Point mutations in a minibinder against alpha-ribazole phosphatase

The target was alpha-ribazole phosphatase from Prolixibacteraceae.

Target sequence: MNIYAIRHTRVNVKAGICYGQTDVDVAGSFYEEQKKLAQEIKSVNFDQIWSSPLIRCRKLTESLFVQTDIKYDSRLKELNFGDWEMQSWDDIYAGREGKCWMNNYKIQATKNGESYPEMMKRVSAFINEIKKYNTKNIAVVTHAGVIRILKSVIEGVPIGDLFENFKPPYGSVTILEIKKHE

Starting binder sequence: GSMIKNMLLRTVEELRAEGKSEKEILNTLLNIYHVFDYGPGYVDDDDDAAVLDALEGIDKNTTVQEVLDILDAV

In silico complex, binder last:
Amino acid sequence: MNIYAIRHTRVNVKAGICYGQTDVDVAGSFYEEQKKLAQEIKSVNFDQIWSSPLIRCRKLTESLFVQTDIKYDSRLKELNFGDWEMQSWDDIYAGREGKCWMNNYKIQATKNGESYPEMMKRVSAFINEIKKYNTKNIAVVTHAGVIRILKSVIEGVPIGDLFENFKPPYGSVTILEIKKHE
Amino acid sequence: GSMIKNMLLRTVEELRAEGKSEKEILNTLLNIYHVFDYGPGYVDDDDDAAVLDALEGIDKNTTVQEVLDILDAV
């Protein structure tokens, strides 16, 4: 089984603003980025299409896969930053809680948000469900944090290493192979 | 200006004033760098992108002075 993990295109958010599950919209470059991505995947026949329900993913998925059954799944949403959503990273880091989180972000939740272990749990549940399907190619339109978790779980790479050496670009495709053993 | 550059410079100044070891300071700088380069931080600013590109390859064997020298050059 091949998972084509697709990161959404650029977003219309001021530089340096923290966002995760806030429903921020696509940038003005959306159609240019979408056309490039559509060209990259045009030869692939997808058996299933999964997407984060957040608008930046939903717009991309619906433009790439016209008149197709799309499975929207909240487990594919980006990290929930809670009270920090839509605040500047500079203001967050100026505070004691922000400093603490920057040193512990791999394990610590934000106030009224989620931790990466919690996010890992919901993305792992998604992986465990899709493994049961007898399908060849699955598209998953989602966010950078989710793609890191998908890569970590599928390839057996510690998530901490991926936070230091793996960055999926906007509008990119990461191909992850799940090998089936009896 | 770069938000990330200013954050890193302030961090060195603050942690040295608190008497933290150079190893502790470096680990904090690496955590900040990874939040914004590969982690959950948002970077869509040319000045911040230039800073992150200049810092590429820093690790536990880098010194705080090497980080400061890189930041001074960008």
């Amino acid at each position: 089984m091949n998972i084509y993990a697709i990161r959404h295109t650029r977003v219309n958010v001021k530089a340096g603003i923290c966002y995760g599950q806030t429903d921020v919209d696509v940038a003005g470059s959306f159609y240019e980025e979408q056309k490039k991505l559509a060209q990259e995947i045009k030869s692939v026949n997808f058996d299933q299409i999964w997407s984060s329900p957040l608008i930046r993913c939903r717009k991309l998925t619906e433009s790439l896969f016209v008149q197709t059954d799309i499975k929207y799944d909240s487990r594919l949403k980006e990290l929930n930053f809670g009270d920090w959503e839509m605040q500047s990273w500079d203001d967050i880091y100026a505070g004691r809680e922000g400093k603490c989180w920057m040193n512990n972000y791999k394990i610590q939740a934000t106030k009224n948000g989620e931790s990466y272990p919690e996010m890992m749990k919901r993305v792992s549940a998604f992986i465990n469900e899709i493994k049961k399907y007898n399908t060849k190619n699955i598209a998953v339109v989602t966010h950078a944090g989710v793609i890191r978790i998908l890569k970590s779980v599928i390839e057996g790479v510690p998530i901490g290493d991926l936070f230091e050496n793996f960055k999926p670009p906007y509008g990119s495709v990461t191909i992850l192979e799940i090998k089936k053993h009896e | 200006g770069s938000m990330i550059k200013n954050m890193l410079l302030r961090t060195v100044e603050e942690l040295r004033a608190e008497g933290k070891s150079e190893k502790e300071i470096l680990n904090t700088l690496l955590n900040i760098y990874h939040v914004f380069d590969y982690g959950p931080g948002y970077v869509d600013d040319d000045d911040d992108a230039a800073v992150l590109d200049a810092l590429e390859g820093i690790d536990k064997n880098t010194t705080v002075q090497e980080v400061l020298d890189i930041l001074d050059a960008v």

All structures and effects on binding described here were inferred by computation, and none was observed experimentally.

1. N31L, in the binder's second helix, made predicted binding much weaker than that of the starting design, which remained the baseline. N31 had lain against target N103 and formed a hydrogen bond with it. Leucine still touched N103 and also reached target M102, but its side chain could not form the bond, and binder V35 lost contact with target W101. The added nonpolar contact apparently did not make up for these losses.

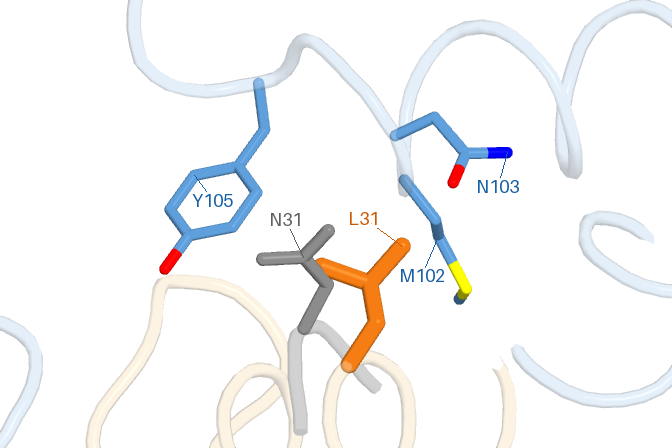
N31L beside target M102, N103 and Y105, with the old side chain in gray, the new one in orange and target residues in blue. The close-ups each come from a single predicted structure, whose polar contacts are dashed; the text goes by what most predictions agree on, which may be fewer bonds.

2. With I32L, computed binding went down, and the mutation was dropped. I32, in the second helix, had rested on target Y93. Leucine kept that contact and added one with target M102, so the contacts alone did not explain the decline. The two side chains are equal in size but branch at different carbons, and the shape of isoleucine may have suited this spot better.

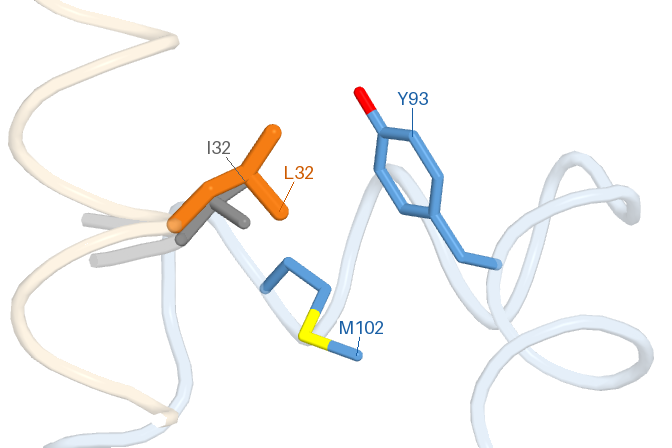
I32L with target Y93 and M102.

3. Y42R left predicted binding essentially unchanged, and the baseline was retained. In the loop after the binder's second helix, Y42 had packed against target Y170. Arginine instead formed a salt bridge with target E78, but this placed it near the like charge of target R7. Binder D37 also lost its backbone hydrogen bond to target K167. Attraction and repulsion may have roughly canceled in this region of mixed charge.

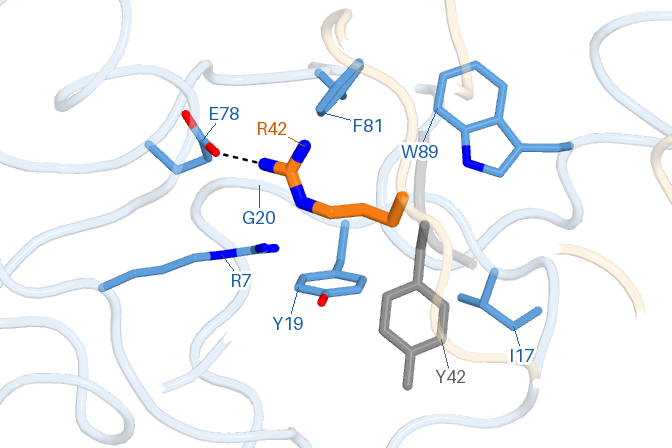
Y42R among target residues including R7, Y19, E78, F81 and W89.

4. The double mutant M7Y/P40K showed a large fall in computed binding and was discarded. In the baseline, M7 of the first helix touched target Y93, while P40 of the loop sat among the target aromatics F81, W101, Y105 and Y116. The mutant could not be placed on the target with confidence, so its contacts were unknown. A long, charged lysine would be expected to fit poorly where a compact proline ring had been enclosed by aromatic rings, but the bulkier tyrosine at position 7 could also have been responsible.

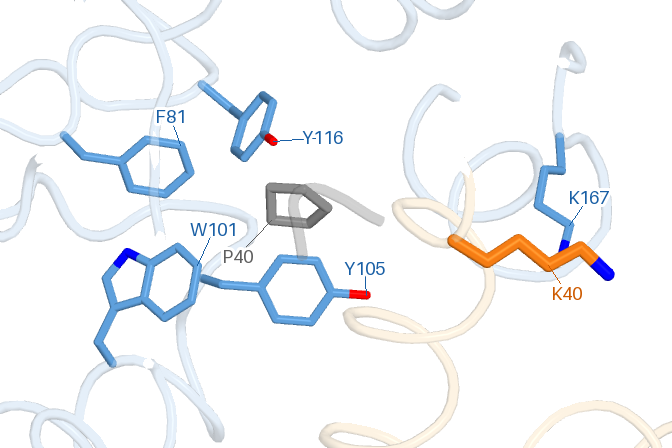
P40K, with the mutant superimposed on the baseline pose, near target F81, W101, Y105, Y116 and K167.

5. V35W weakened predicted binding and was not kept. From the second helix, V35 had contacted target W101, M102 and Y105. Tryptophan retained these partners and extended to target F81, W89 and Y116, while binder D37 and Y38 gained packing against target K167 and R148, respectively. However, binder P40 lost its contacts with target W101 and Y105, and D37 lost its backbone hydrogen bond to K167. The large indole probably competed with P40 for the same aromatic surface.

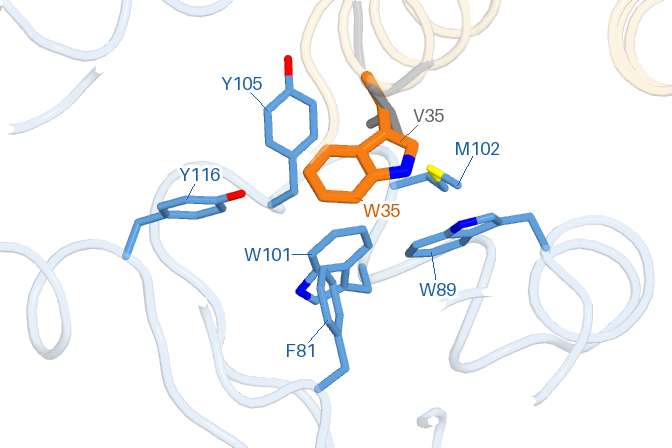
V35W against target F81, W89, W101, M102, Y105 and Y116.

6. Computed binding also declined with M3N, leaving the baseline as it was. M3, near the start of the first helix, had packed against target G16, W89 and D90, whereas asparagine made no persistent contact with the target. The shorter, polar side chain presumably lacked both the reach and the nonpolar surface that let methionine lie against the tryptophan ring.

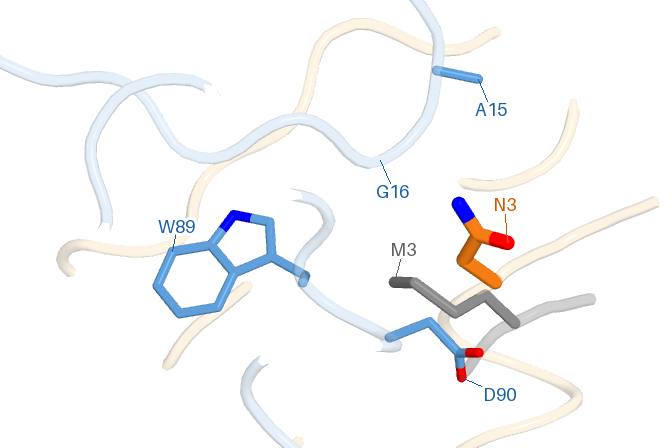
M3N near target A15, G16, W89 and D90.

7. For N31D/Y38P, predicted binding was far weaker, and neither mutation was carried forward. Aspartate stayed against target N103 but no longer hydrogen-bonded to it. At the end of the second helix, Y38 had packed along target F163, E164, N165, F166 and K167, with a backbone hydrogen bond to target R148. Proline preserved all of this except the N165 contact. Elsewhere, binder V43 reached target G16, and binder D37 lost its backbone bond to K167. The new charge at position 31 and the smaller, backbone-constraining residue at position 38 were both plausible causes, and their effects could not be separated.

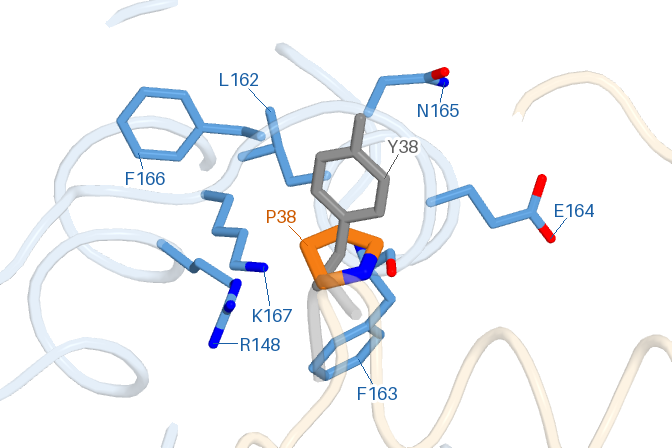
Y38P with target R148 and the stretch from L162 to K167.

8. M7V/T11V lowered computed binding sharply and was rejected. Both positions lie in the first helix and faced target Y93, which M7 had packed against and T11 had hydrogen-bonded to. Valine at position 7 touched target D90 and Y93, and valine at position 11 touched Y93 but had no hydroxyl with which to bond. Binder R10 gained contact with Y93 and binder I32 with target M102, while the salt bridge between binder D44 and target R10 disappeared. Lost polar interactions may have outweighed the extra packing, although neither mutation was tested alone.

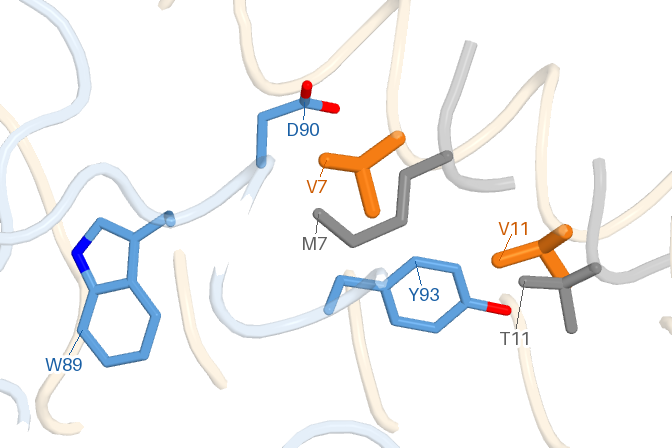
M7V and T11V beside target W89, D90 and Y93.

9. Predicted binding was weaker with N31V, so the baseline again stood. Like leucine, valine touched target M102 and N103 without the hydrogen bond that asparagine had made. Other binder residues also lost contacts: H34 with target E164, V35 with target W101, and D37 through its backbone with target K167. A nonpolar residue here seemed to disturb how the rest of the second helix sat on the target.

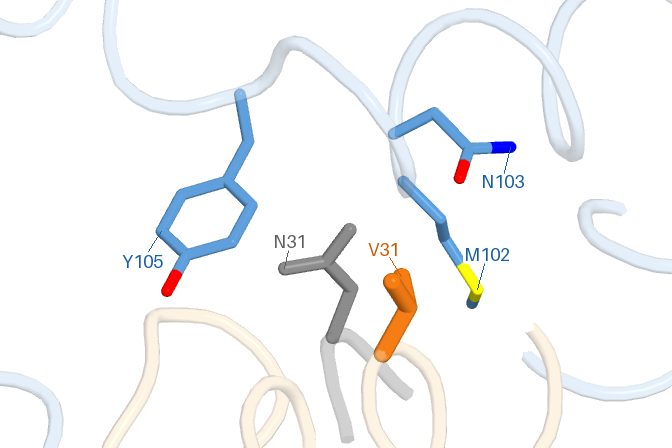
N31V near target M102, N103 and Y105.

10. N31H brought a steep drop in computed binding and was set aside. Histidine both packed against target N103 and hydrogen-bonded to it, just as asparagine had, so the contacts offered no explanation. The hydrogen bond was evidently not sufficient. Taken together, the mutants at position 31 suggested a preference for the particular size and neutral polarity of the asparagine amide.

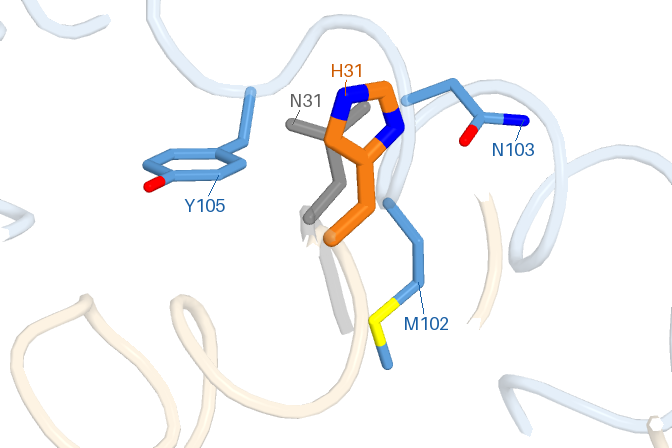
N31H near target M102, N103 and Y105.

11. With V35F/Y42F, computed binding went up, and this mutant became the baseline. F35 kept the contacts of valine with target W101, M102 and Y105 and added target W89. F42 left target Y170, the partner of Y42, for target A144, R148 and K167. Binder M7 gained contact with target D90, and the backbone of binder G39 bonded to R148, while binder T11 lost its hydrogen bond to target Y93 and binder N31 lost touch with target N103. Phenylalanine at position 35 may have filled the aromatic pocket better than valine without crowding it as tryptophan seemed to, but the gain could not be assigned to either mutation alone.

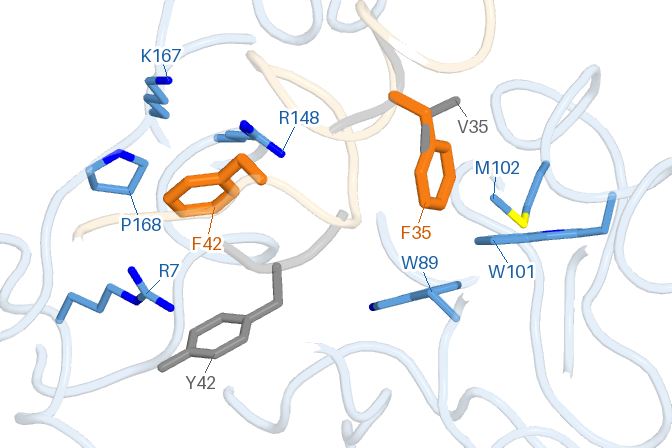
V35F and Y42F, with the previous binder superimposed on the new pose, among target residues including W89, W101, M102, R148 and K167.

12. F36S/Y38F left predicted binding much weaker than in the new baseline and was not adopted. F36, in the second helix, had packed against target W89 and M102, whereas serine found no lasting partner. The binder shifted, and F38 lay against target Y105, Y116, R148 and F163, giving up the contacts of Y38 with target E164 through K167 and its backbone bond to R148. The backbone bonds of binder D37 and G39 and the contact of binder M7 with target D90 were also lost. In exchange, binder T11 bonded to target Y93, binder E14 formed a salt bridge with target K99, and binder H34 touched E164. Removing the F36 ring may have unseated the helix, though loss of the Y38 hydroxyl could have contributed.

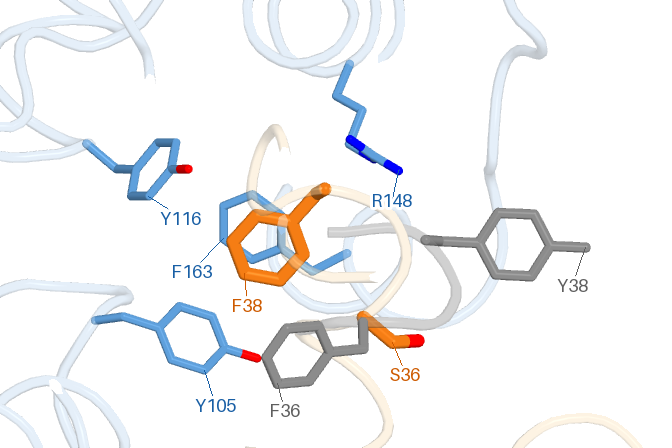
F36S and Y38F, with the previous binder superimposed on the new pose, shown with target Y105, Y116, R148 and F163.

13. Computed binding fell markedly with G41S, and glycine was retained. This loop residue had only grazed target W89, and serine packed against it. The neighboring binder residues rearranged: Y38 gained target F163, P40 exchanged F163 for target F81, and F42 lost target R148. These modest changes did not clearly account for so large an effect. The loop may have needed a backbone conformation, or a close approach to the target, that only glycine readily allows.

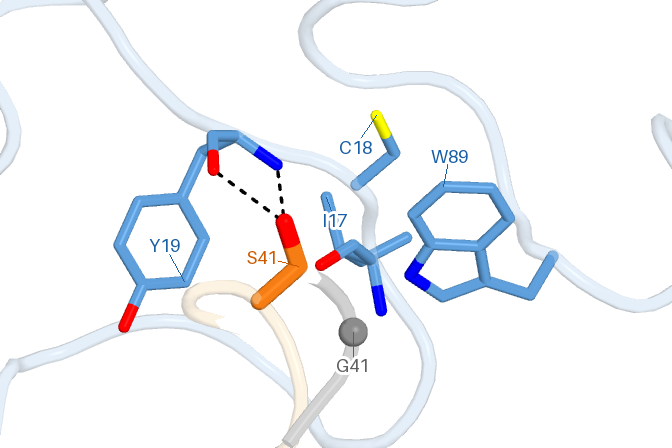
G41S, with the previous binder superimposed on the new pose, near target I17, C18, Y19 and W89.

14. D37K made no appreciable difference to predicted binding, and the baseline kept its aspartate. D37, late in the second helix, had held target K167 through a salt bridge and a backbone hydrogen bond, whereas lysine scarcely touched it. K167 bonded instead to the backbone of binder F36 and G41, and binder P40 gained target F81. Binder Y38 lost contact with K167, and binder F42 with target A144 and R148. The new backbone bonds may have offset these losses, which would explain why a charge reversal was tolerated.

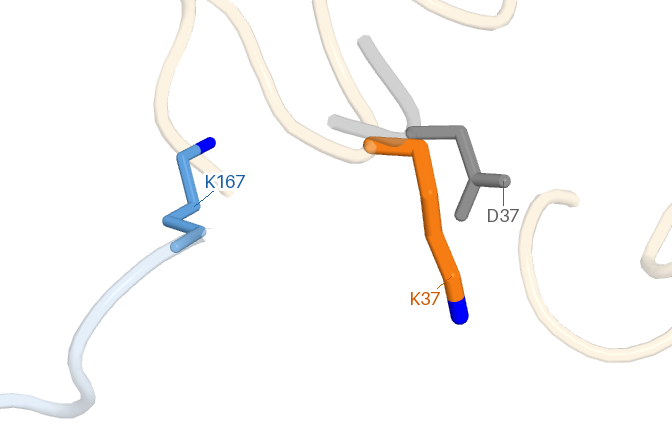
D37K beside target K167.

15. Predicted binding was stronger with D44P, which gave the next baseline. In the binder's loop, D44 had formed a salt bridge with target R10 and packed against target Y170, while proline only brushed target A15. The binder shifted on the target, so that its T11 hydrogen-bonded to target Y93, its I32 reached target M102 and its H34 reached target E164. Contacts of binder M3 with target G16 and binder M7 with target D90 were lost, as was the backbone bond from binder G39 to target R148. Because proline itself made so little contact, the benefit was probably indirect, perhaps from restricting the loop to a favorable shape.

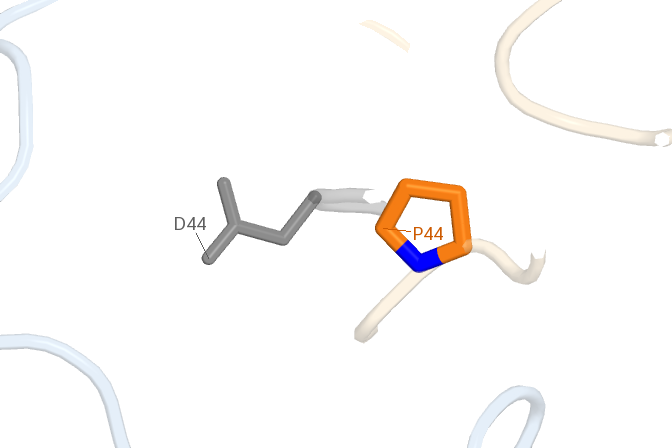
D44P, with the previous binder superimposed on the new pose and no target residue near enough to be drawn.

16. When D37K was introduced into the baseline containing P44, computed binding rose, and the mutation was kept. Here D37 had formed only the salt bridge with target K167, without the earlier backbone bond. Lysine again made little contact, but K167 bonded to the backbone of binder G39, and binder P40 gained target F81. With the binder repositioned, the aspartate may have been cheaper to give up, and releasing K167 may have let the loop settle more closely. The same mutation had been neutral in mutant 14, so its effect depended on the background.

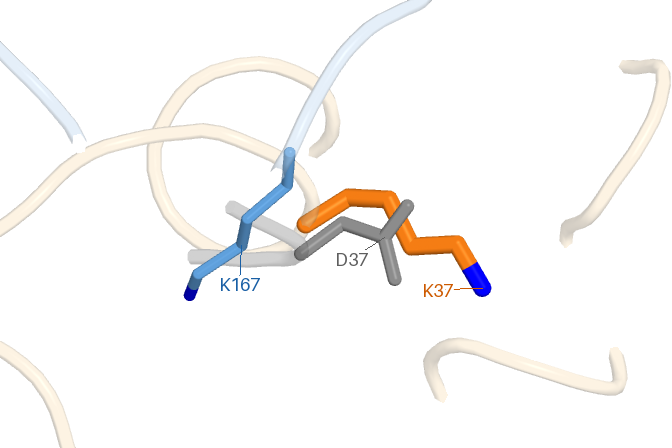
D37K in the P44 background, beside target K167.

The best design carried V35F, D37K, Y42F and D44P. Its predicted binding was much stronger than that of the starting design, and its interface was modeled with confidence.

Final binder sequence: GSMIKNMLLRTVEELRAEGKSEKEILNTLLNIYHFFKYGPGFVPDDDDAAVLDALEGIDKNTTVQEVLDILDAV

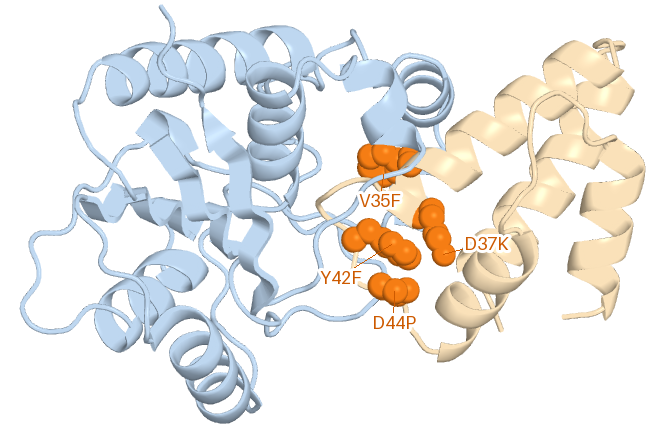
The final complex, with the target in pale blue, the binder in pale orange and the side chains that differ from the starting design as orange spheres.

Overall, the predictions favored a binder that covered the target's aromatic and methionine side chains with nonpolar residues of well-matched size. In the second helix, F35 lay against target F81, W89, W101, M102 and Y105, F36 against W89 and M102, and I32 against Y93 and M102. Binder Y38 ran along target F163 through F166 and bonded to R148 through its backbone, and asparagine, which bonded to target N103, was preferred to every alternative tried at position 31. The first helix supplied a long nonpolar M3 against target W89, M7 and the hydrogen-bonding T11 against target Y93, and a salt bridge from binder R10 to target D90. Support for the residues at positions 7, 11, 36, 38 and 40, and for phenylalanine at 35 and 42, came from double mutants and was less certain.

In the loop, the predictions favored proline, glycine and backbone hydrogen bonds. Binder P40 sat against target E78, F81 and Y116, and binder F42 against target G16 and W89, while the backbone bonded to the target from G39 to K167, from G41 to Y19 and W89, and from V43 to G16. Proline at position 44 and then lysine at position 37 were preferred to the aspartates, even though each removed a salt bridge. The predictions argued against a short polar residue at position 3, leucine at 32, an oversized ring at 35 and even a small side chain at 41, and added contacts were not in themselves a sign of stronger computed binding.